The binder covers a mostly helical surface near the C-terminus of the transcription antiterminator BglG from Desulfurococcales, where nonpolar side chains lie among acidic ones, bordered by strands and loops. All structures and binding effects described here are computed, and none has been measured.

The target sequence, which may be one domain of the protein: MKQLYFALLKHREISIKDLSELLGLDERILYSKIKELGRYVTIVNNKIKLNDPLLFAIQLLKQGYSFKDVTKYLDWHDFEKFSAEILGAHKYIVKTNFRLTKPVRLEIDVIGIDLGSGRGIFIDCKHWIHGISRKTLMEIAEKHILRIKKFIKYYSWAKTKWTYFRYLRKIVPIIVTLTTPSIRMHENVLIVSIQELNSTLLDLNMVLDLFGIEPIPVY

The starting design, an 87-residue minibinder: MGIEDLTPEERKKLKEELGEKVAKLLATEAKGSKEELAIFAKQLRQAYLDLATAYWLYDPEEREEVYKVGLKVKKKLKETEEEAEKQ

A model of the two together, with the target as the first chain:
């Protein structure tokens, strides 16, 4: 079953014949196993299509498959969607790939706003499979702080692009990595892996206090 | 080696080692010369950082206690630094 699931994540769409040859399984046995996946797959013209790779990956993580193995075949788009889905589960209003091209260039990978508190979570996603050195993470965190300062400087312009920025009062800067980071904080930026993000959001006030991180006022 | 690469036994061992380290520091009386107090304060600061960094090793039901222990280390650190300044 493990090899089947990862083949579906890798190929996204593959014929029953090709998948049978890849896995060394009889086509009838394979077809039966594919049908057990139910809504996660669609079979058309003897091709198996993975309907939602992100949802399927989340289900595999819930079944106890290793995060590294499951996320190996997710691209940059899927990593940002993962972060966004987790924020959404914590009732944040989410924007992915927020971009300004005028009057300045600014890109933020994932933004979540808690409308009740005005807390914004601003995430920079780093999809490095082999880990990231302490020095490089410090540089990434410094760039993320500069990015957020730039956002605040042009906040009036940003508000014209997404109405929910009107509720934004303060910003928590976070870097989300694929694997466990070598450091957890640098210059007021929290650094956590994607598998740690959910628990971090559950305990956000305690985590911020542990690291002495203060949300950055938008004003 | 990341937290995702640890077995349950390795996680348990790391949590026990950190817990023993922190418990010893909390049980140690903060006294001595200014230099001795400065060394002790550095040990408390490092233990606090180690505890905070390891937060995600702990099960969800353990995390509030980890936070409370962190507050005790932070309080003792502050008291140690204040005593060192009196010297």
């Amino acid at each position: 079953m493990k090899q089947l699931y990862f083949a579906l994540l890798k190929h996204r769409e593959i014929s029953i014949k090709d998948l049978s040859e890849l896995l060394g399984l009889d086509e009838r046995i394979l077809y039966s196993k594919i049908k057990e996946l139910g809504r996660y797959v669609t079979i058309v013209n003897n091709k198996i299509k993975l309907n939602d790779p992100l949802l399927f990956a989340i289900q595999l993580l819930k079944q106890g498959y290793s995060f590294k193995d499951v996320t190996k075949y997710l691209d940059w788009h899927d990593f940002e969607k993962f972060s966004a889905e987790i924020l959404g589960a914590h009732k944040y209003i989410v924007k992915t790939n927020f971009r300004l091209t005028k009057p300045v260039r600014l890109e933020i990978d994932v933004i979540g706003i808690d409308l009740g508190s005005g807390r914004g979570i601003f995430i920079d996603c780093k999809h490095w499979i082999h880990g990231i050195s302490r020095k490089t993470l410090m540089e990434i965190a410094e760039k993320h702080i500069l990015r957020i300062k730039k956002f605040i400087k042009y906040y009036s312009w940003a508000k014209t692009k997404w109405t929910y920025f009107r509720y934004l009062r303060k910003i928590v800067p976070i870097i989300v990595t694929l694997t466990t980071p070598s450091i957890r904080m640098h210059e007021n930026v929290l650094i956590v892996s994607i598998q740690e993000l959910n628990s971090t959001l559950l305990d956000l006030n305690m985590v911020l206090d542990l690291f002495g991180i203060e949300p950055i006022p938008v004003y | 080696m990341g937290i995702e690469d640890l077995t349950p036994e390795e996680r348990k061992k790391l949590k026990e080692e950190l817990g023993e380290k922190v418990a010893k520091l909390l049980a140690t009386e903060a006294k001595g010369s200014k230099e001795e107090l400065a060394i002790f304060a550095k040990q408390l600061r490092q233990a606090y950082l180690d505890l905070a960094t390891a937060y995600w090793l702990y099960d969800p039901e353990e995390r509030e206690e980890v936070y409370k222990v962190g507050l005790k280390v932070k309080k003792k650190l502050k008291e140690t630094e204040e005593e060192a300044e009196k010297q």

The binder meets the target through its N-terminal loop and its second and third helices. Each variant is built on and compared with the working design, the best one so far.

## Variant 1: positions 53 and 71

With Thr53Ser in helix 2 and Leu71Met in helix 3, predicted affinity rises sharply. Ser53 keeps the backbone hydrogen bond to target Arg184 but gives up threonine's packing against it. Leu71 only grazes target Asp209, whereas the longer, flexible methionine reaches target Leu210. That nonpolar contact may explain the gain, though neither edit is tested alone. Both enter the working design.

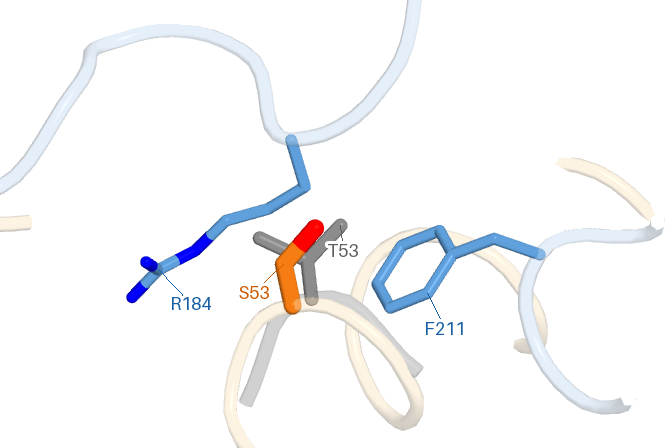
Thr53Ser beside target Arg184 and Phe211, with the old side chain in gray, the new one in orange and target residues in blue. Only one of the repeated predictions is pictured each time, with dashes for its possible hydrogen bonds; a bond that most other predictions lack is treated as absent in the text.

## Variant 2: positions 4 and 48

Glu4Ile in the loop and Tyr48Glu in helix 2 leave predicted affinity about level. Glu4's hydrogen bonds to target Thr180 and its contacts with target Lys68 and Thr179 give way to isoleucine resting against target Gln195. Tyr48 lies against target Leu210 and hydrogen-bonds to its backbone, while glutamate hardly reaches it.

Binder Leu49 and Ala52 now meet target Phe211 and Leu210, respectively, and Ser53 trades its bond to target Arg184 for packing. Gains and losses may cancel. Neither edit is kept.

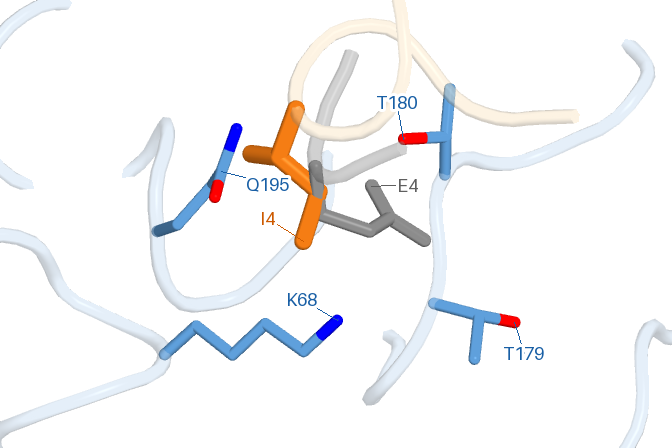
Glu4Ile with target Lys68, Thr179, Thr180 and Gln195.

## Variant 3: position 63

Arg63Met, in helix 3, comes out far behind in the prediction. Arginine makes only glancing contact with target Ser199 and Asp203, yet with methionine no reliable binding pose emerges. The contacts do not explain so large a loss, but the positive charge may complement this acidic surface from a distance. Arg63 stays.

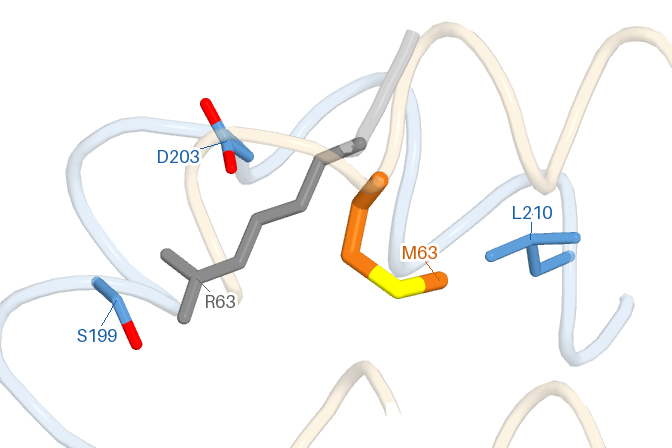
Arg63Met laid onto the earlier design's pose, near target Ser199, Asp203 and Leu210.

## Variant 4: positions 4 and 63

Predicted affinity falls steeply with Glu4Pro and Arg63Glu, and the binder cannot be placed with confidence. Proline lacks the carboxylate with which Glu4 can bond to target Thr180, and it constrains the loop. Glu63 would bring a negative charge near target Asp203. Either could contribute, and both are discarded.

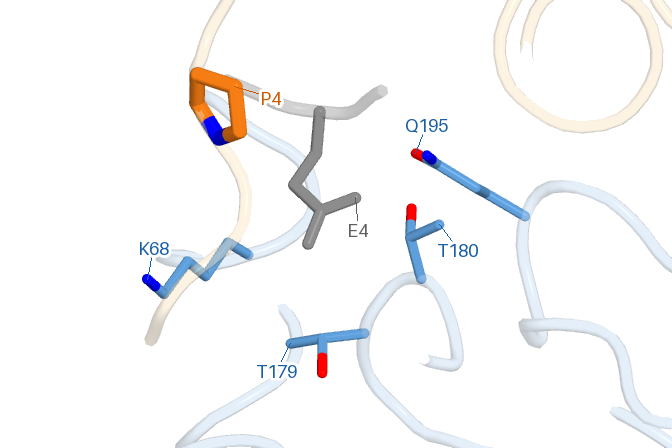
Glu4Pro laid onto the earlier design's pose, with target Lys68, Thr179, Thr180 and Gln195.

## Variant 5: position 67

Tyr67Met, in helix 3, greatly decreases predicted affinity. The tyrosine lies against target Met206, Asp209 and Leu210 and hydrogen-bonds to Asp209. Methionine has neither the ring nor the hydroxyl, which may be why it yields no dependable pose. The working design is unchanged.

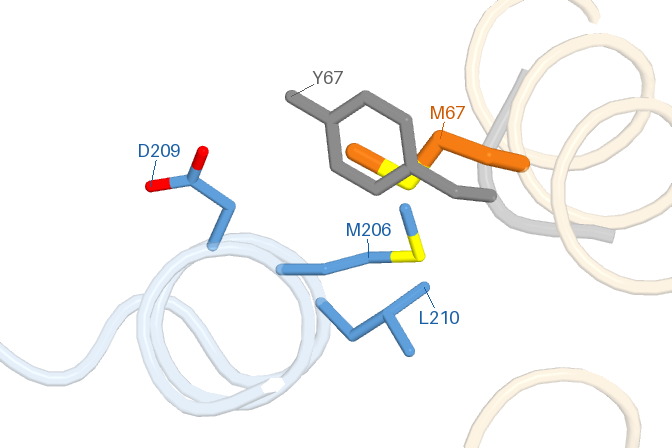
Tyr67Met with target Met206, Asp209 and Leu210.

## Variant 6: position 67

For Tyr67Leu, predicted affinity is much lower. The pose is again uncertain. Leucine could in principle suit target Met206 and Leu210, but it is shorter than tyrosine and offers target Asp209 no side-chain hydrogen bond. Nonpolar character alone seems insufficient, and Tyr67 remains.

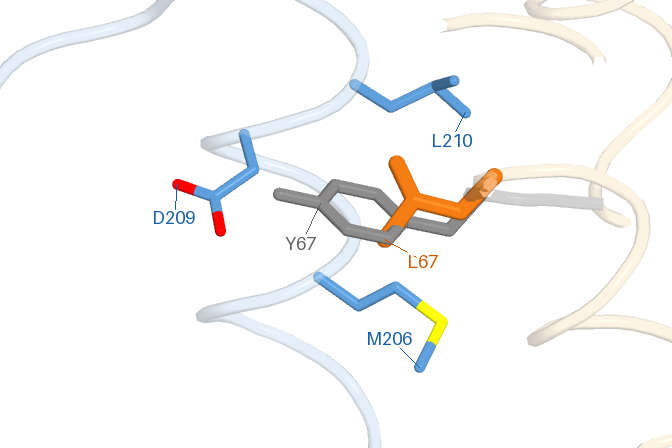
Tyr67Leu with target Met206, Asp209 and Leu210.

## Variant 7: positions 55 and 74

Together, Tyr55Gly in helix 2 and Lys74Glu in helix 3 come out far behind in the prediction. Tyr55 hydrogen-bonds to target Asp203 and covers it along with Val207 and Leu210. Glycine makes only a backbone bond to target Arg184. Lys74 brushes target Asp209, while glutamate has no stable contact.

The binder shifts: its Trp56 leaves target Arg184 and Val192 for Thr180, and its Ile3 loses a backbone bond to Thr180. Losing the ring plausibly unseats the helix, though the charge reversal may share the blame. Neither edit is carried forward.

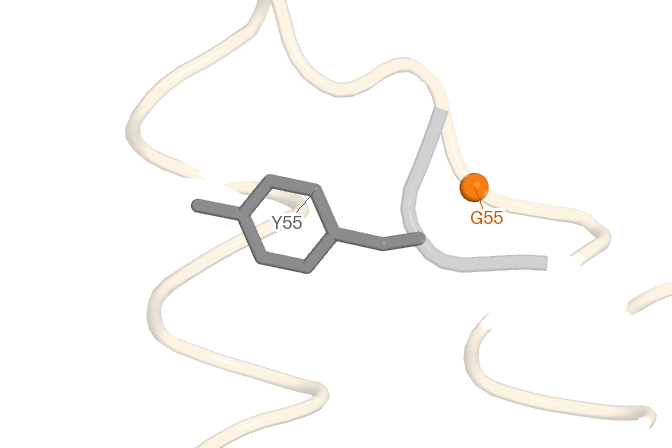
Tyr55Gly with the old binder laid onto the new pose, where no target residue is close enough to be drawn.

## Variant 8: position 67

Predicted affinity falls a long way with Tyr67Phe. Phenylalanine preserves the packing against target Met206, Asp209 and Leu210, losing just the hydroxyl and its hydrogen bond to Asp209. This points to that bond as a key part of tyrosine's contribution, and methionine and leucine cannot supply it either. Tyr67 is retained.

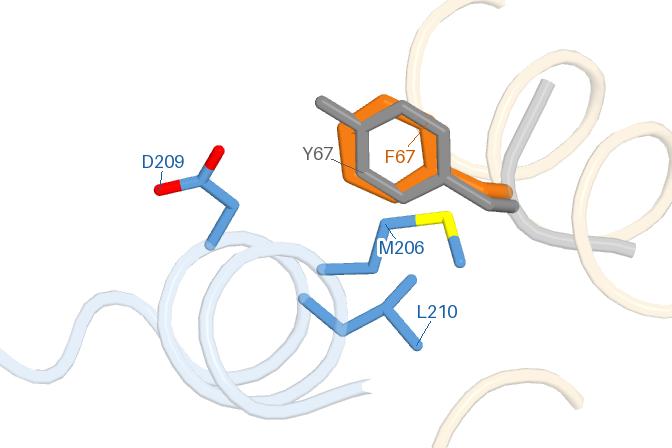
Tyr67Phe with target Met206, Asp209 and Leu210.

## Variant 9: position 48

Tyr48Ser increases predicted affinity. Serine gives up tyrosine's packing and hydrogen bond at target Leu210, which it scarcely touches. In exchange, binder Leu49 meets target Phe211, Ala52 meets target Leu210, and Ser53 leans on target Arg184 instead of bonding to it. Binder Glu4 loses its contact with target Thr179 and its bond to the Thr180 backbone.

Removing the bulky ring may let helix 2 settle against the nonpolar patch. The same new helix contacts appear with Glu48 in variant 2, where the negative charge or the accompanying Glu4Ile may offset the benefit. Ser48 joins the working design.

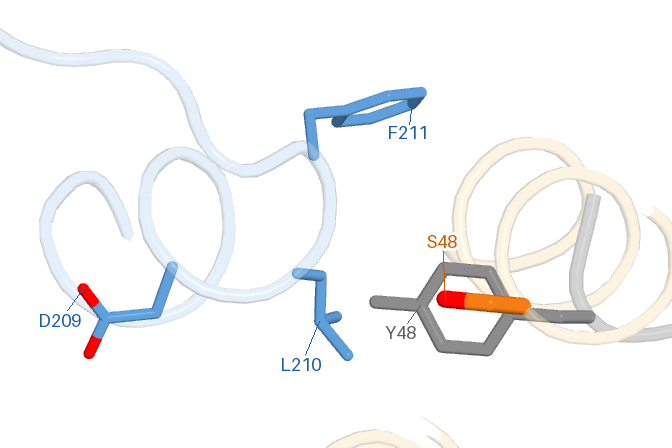
Tyr48Ser with target Asp209, Leu210 and Phe211.

## Variant 10: position 71

With Met71Asn, predicted affinity is lower. In the working design, methionine rests against target Asp209 and Leu210, whereas the shorter, polar asparagine only skims Asp209. Binder Lys74 gains a hydrogen bond to the backbone of Asp209, and Trp56 loses its packing against target Thr200. Nonpolar reach toward Leu210 appears useful, so Met71 stays.

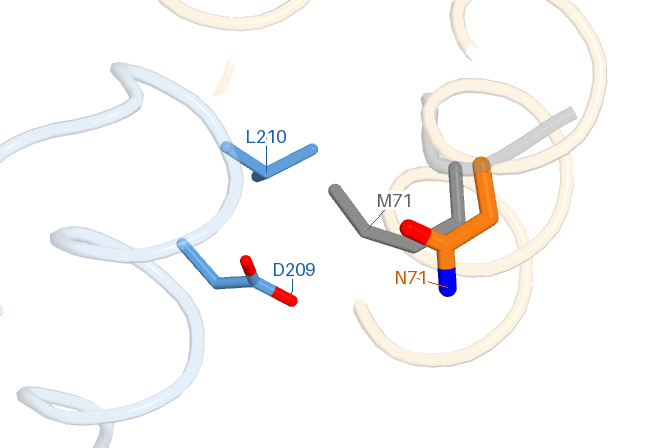
Met71Asn with target Asp209 and Leu210.

## Variant 11: position 52

Ala52Leu, in helix 2, comes out far behind in the prediction. Alanine's methyl group already sits against target Leu210 and Phe211, and with leucine no trustworthy pose is found. Even beside nonpolar partners, a larger side chain probably has no room here. The edit is dropped.

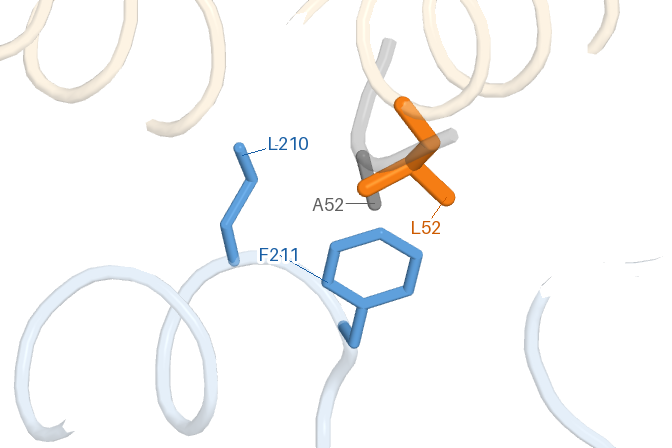
Ala52Leu with target Leu210 and Phe211.

## Variant 12: positions 55 and 67

Predicted affinity decreases greatly when Tyr55Lys is combined with Tyr67Val, and the binder's placement becomes uncertain. The edits remove the tyrosines that bond to target Asp203 and Asp209 and flank Leu210. Lysine might pair with Asp203 but has no ring to cover target Val207, and valine is short and has no hydroxyl. Since other edits at 67 are costly alone, the effect of Lys55 is unresolved. Both tyrosines stay.

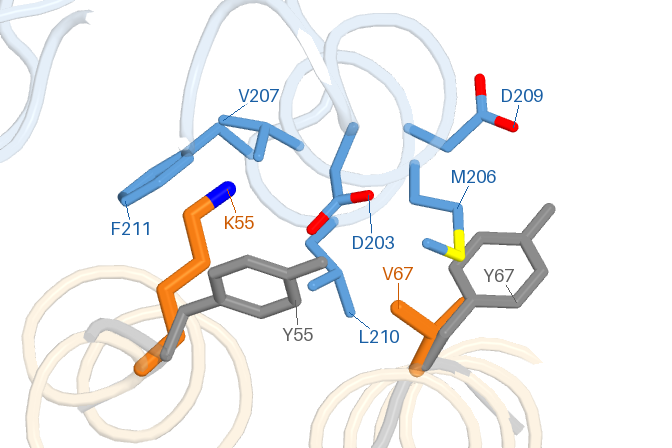
Tyr55Lys and Tyr67Val laid onto the earlier design's pose, with target Asp203, Met206, Val207, Asp209, Leu210 and Phe211.

## Variant 13: position 56

Trp56Val, in helix 2, leaves predicted affinity much lower. Tryptophan spans target Arg184, Val192, Glu196, Thr200, Val207 and Phe211 and hydrogen-bonds to Thr200. Valine touches only target Ser199.

Elsewhere, binder Met71 and Lys74 lose their packing and hydrogen bond, respectively, at target Leu210, and Glu4 ends up near the like-charged target Glu196. The large indole ring seems to anchor the whole interface, and Trp56 is kept.

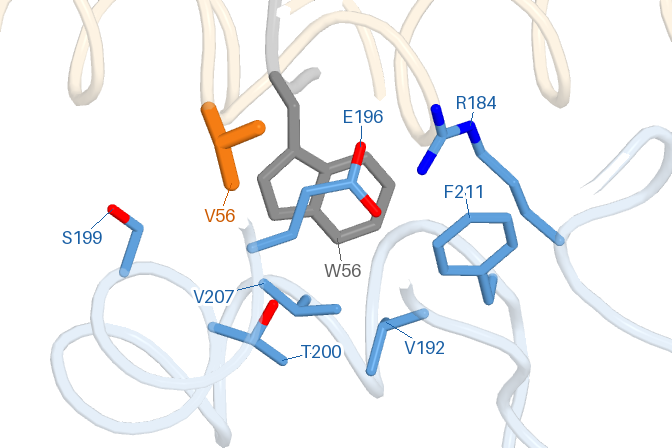
Trp56Val with target Arg184, Val192, Glu196, Ser199, Thr200, Val207 and Phe211.

## Variant 14: position 63

On its own, Arg63Glu makes predicted affinity fall sharply. Arginine's light contacts with target Ser199 and Asp203 give way to no convincing pose. Glutamate may repel Asp203, but neutral methionine is also very costly, so losing the arginine looks like the common cause, whether through its charge or a role in the binder's fold. Arg63 remains.

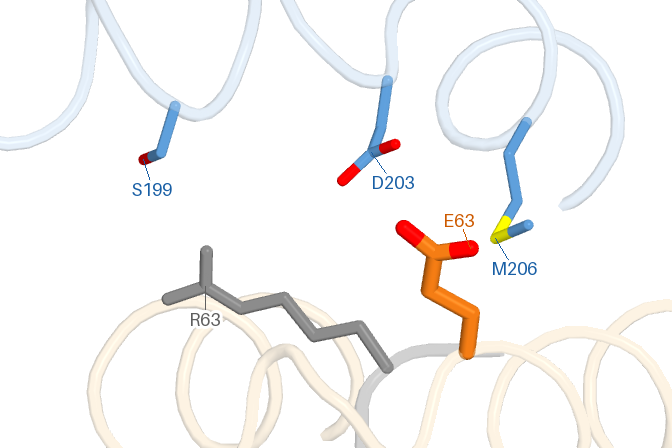
Arg63Glu with target Ser199, Asp203 and Met206.

## Variant 15: position 3

Predicted affinity is essentially unchanged by Ile3Leu, in the loop. Isoleucine hydrogen-bonds to target Thr180 through its backbone, while leucine lightly brushes target Thr180, Arg184 and Glu196. That bond appears to contribute little. The working design keeps Ile3.

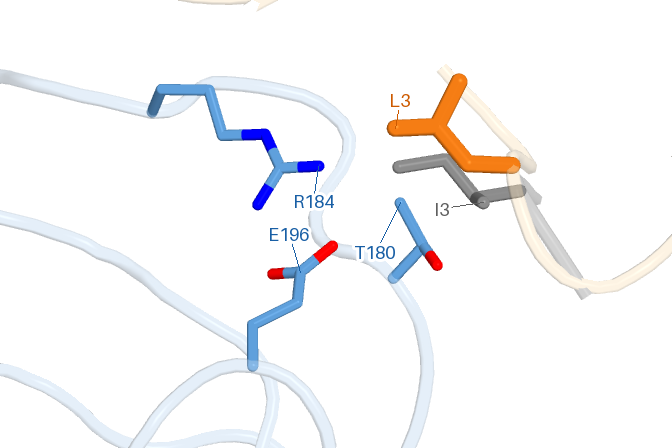
Ile3Leu with target Thr180, Arg184 and Glu196.

## Variant 16: positions 53 and 63

Ser53Met paired with Arg63Ala comes out far behind in the prediction, with no well-defined pose. Methionine might crowd target Arg184, where serine fits closely, and alanine removes the positive charge near target Asp203. Given the other results at 63, losing arginine could suffice, so Met53 cannot be judged separately. Neither edit is adopted.

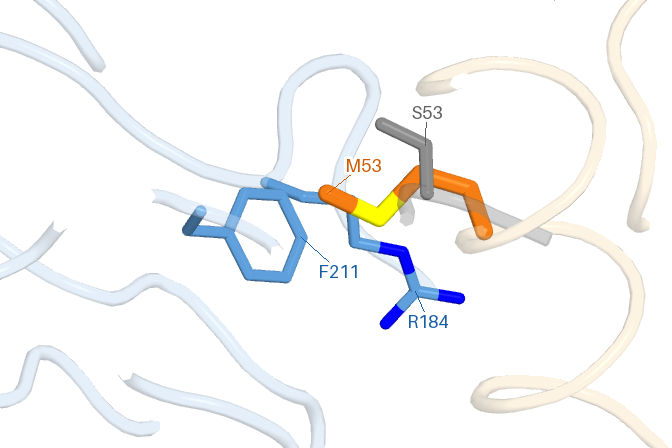
Ser53Met laid onto the earlier design's pose, with target Arg184 and Phe211.

## What the predictions favor

The best design overall is variant 9, which carries Tyr48Ser, Thr53Ser and Leu71Met. Its predicted affinity is much higher than the starting design's, and its interface is modelled with confidence.

Its sequence: MGIEDLTPEERKKLKEELGEKVAKLLATEAKGSKEELAIFAKQLRQASLDLASAYWLYDPEEREEVYKVGMKVKKKLKETEEEAEKQ

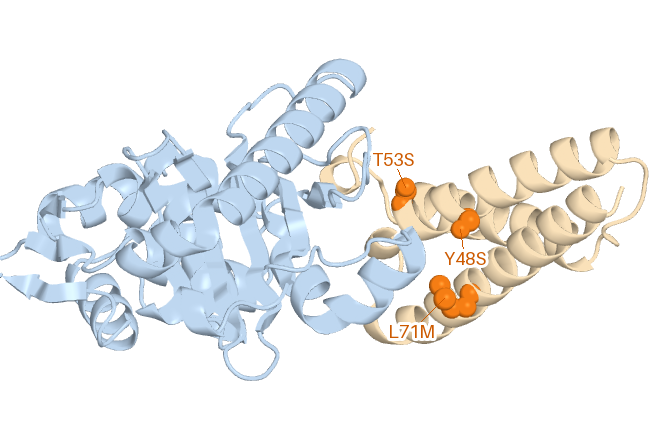
The final complex, with the target in pale blue, the binder in pale orange and the side chains that differ from the start as orange spheres.

The predictions favor a binder that covers target Val207, Leu210 and Phe211 while hydrogen-bonding to the polar residues around them. Binder Trp56 supplies a broad ring and a bond to target Thr200, and Tyr67 supplies a hydroxyl for target Asp209. Tyr55 plays a similar part at target Asp203, though it is never edited alone. Position 63 favors arginine despite its sparse contacts, and position 71 favors a long nonpolar side chain that reaches target Leu210.

Along helix 2, small residues suit the close approach: serine at 48, alanine at 52 and, less certainly, serine at 53. The N-terminal loop appears more tolerant. The changes to avoid are adding bulk at 52, shrinking Trp56, replacing Arg63, removing the hydroxyl of Tyr67 and putting a short polar residue at 71.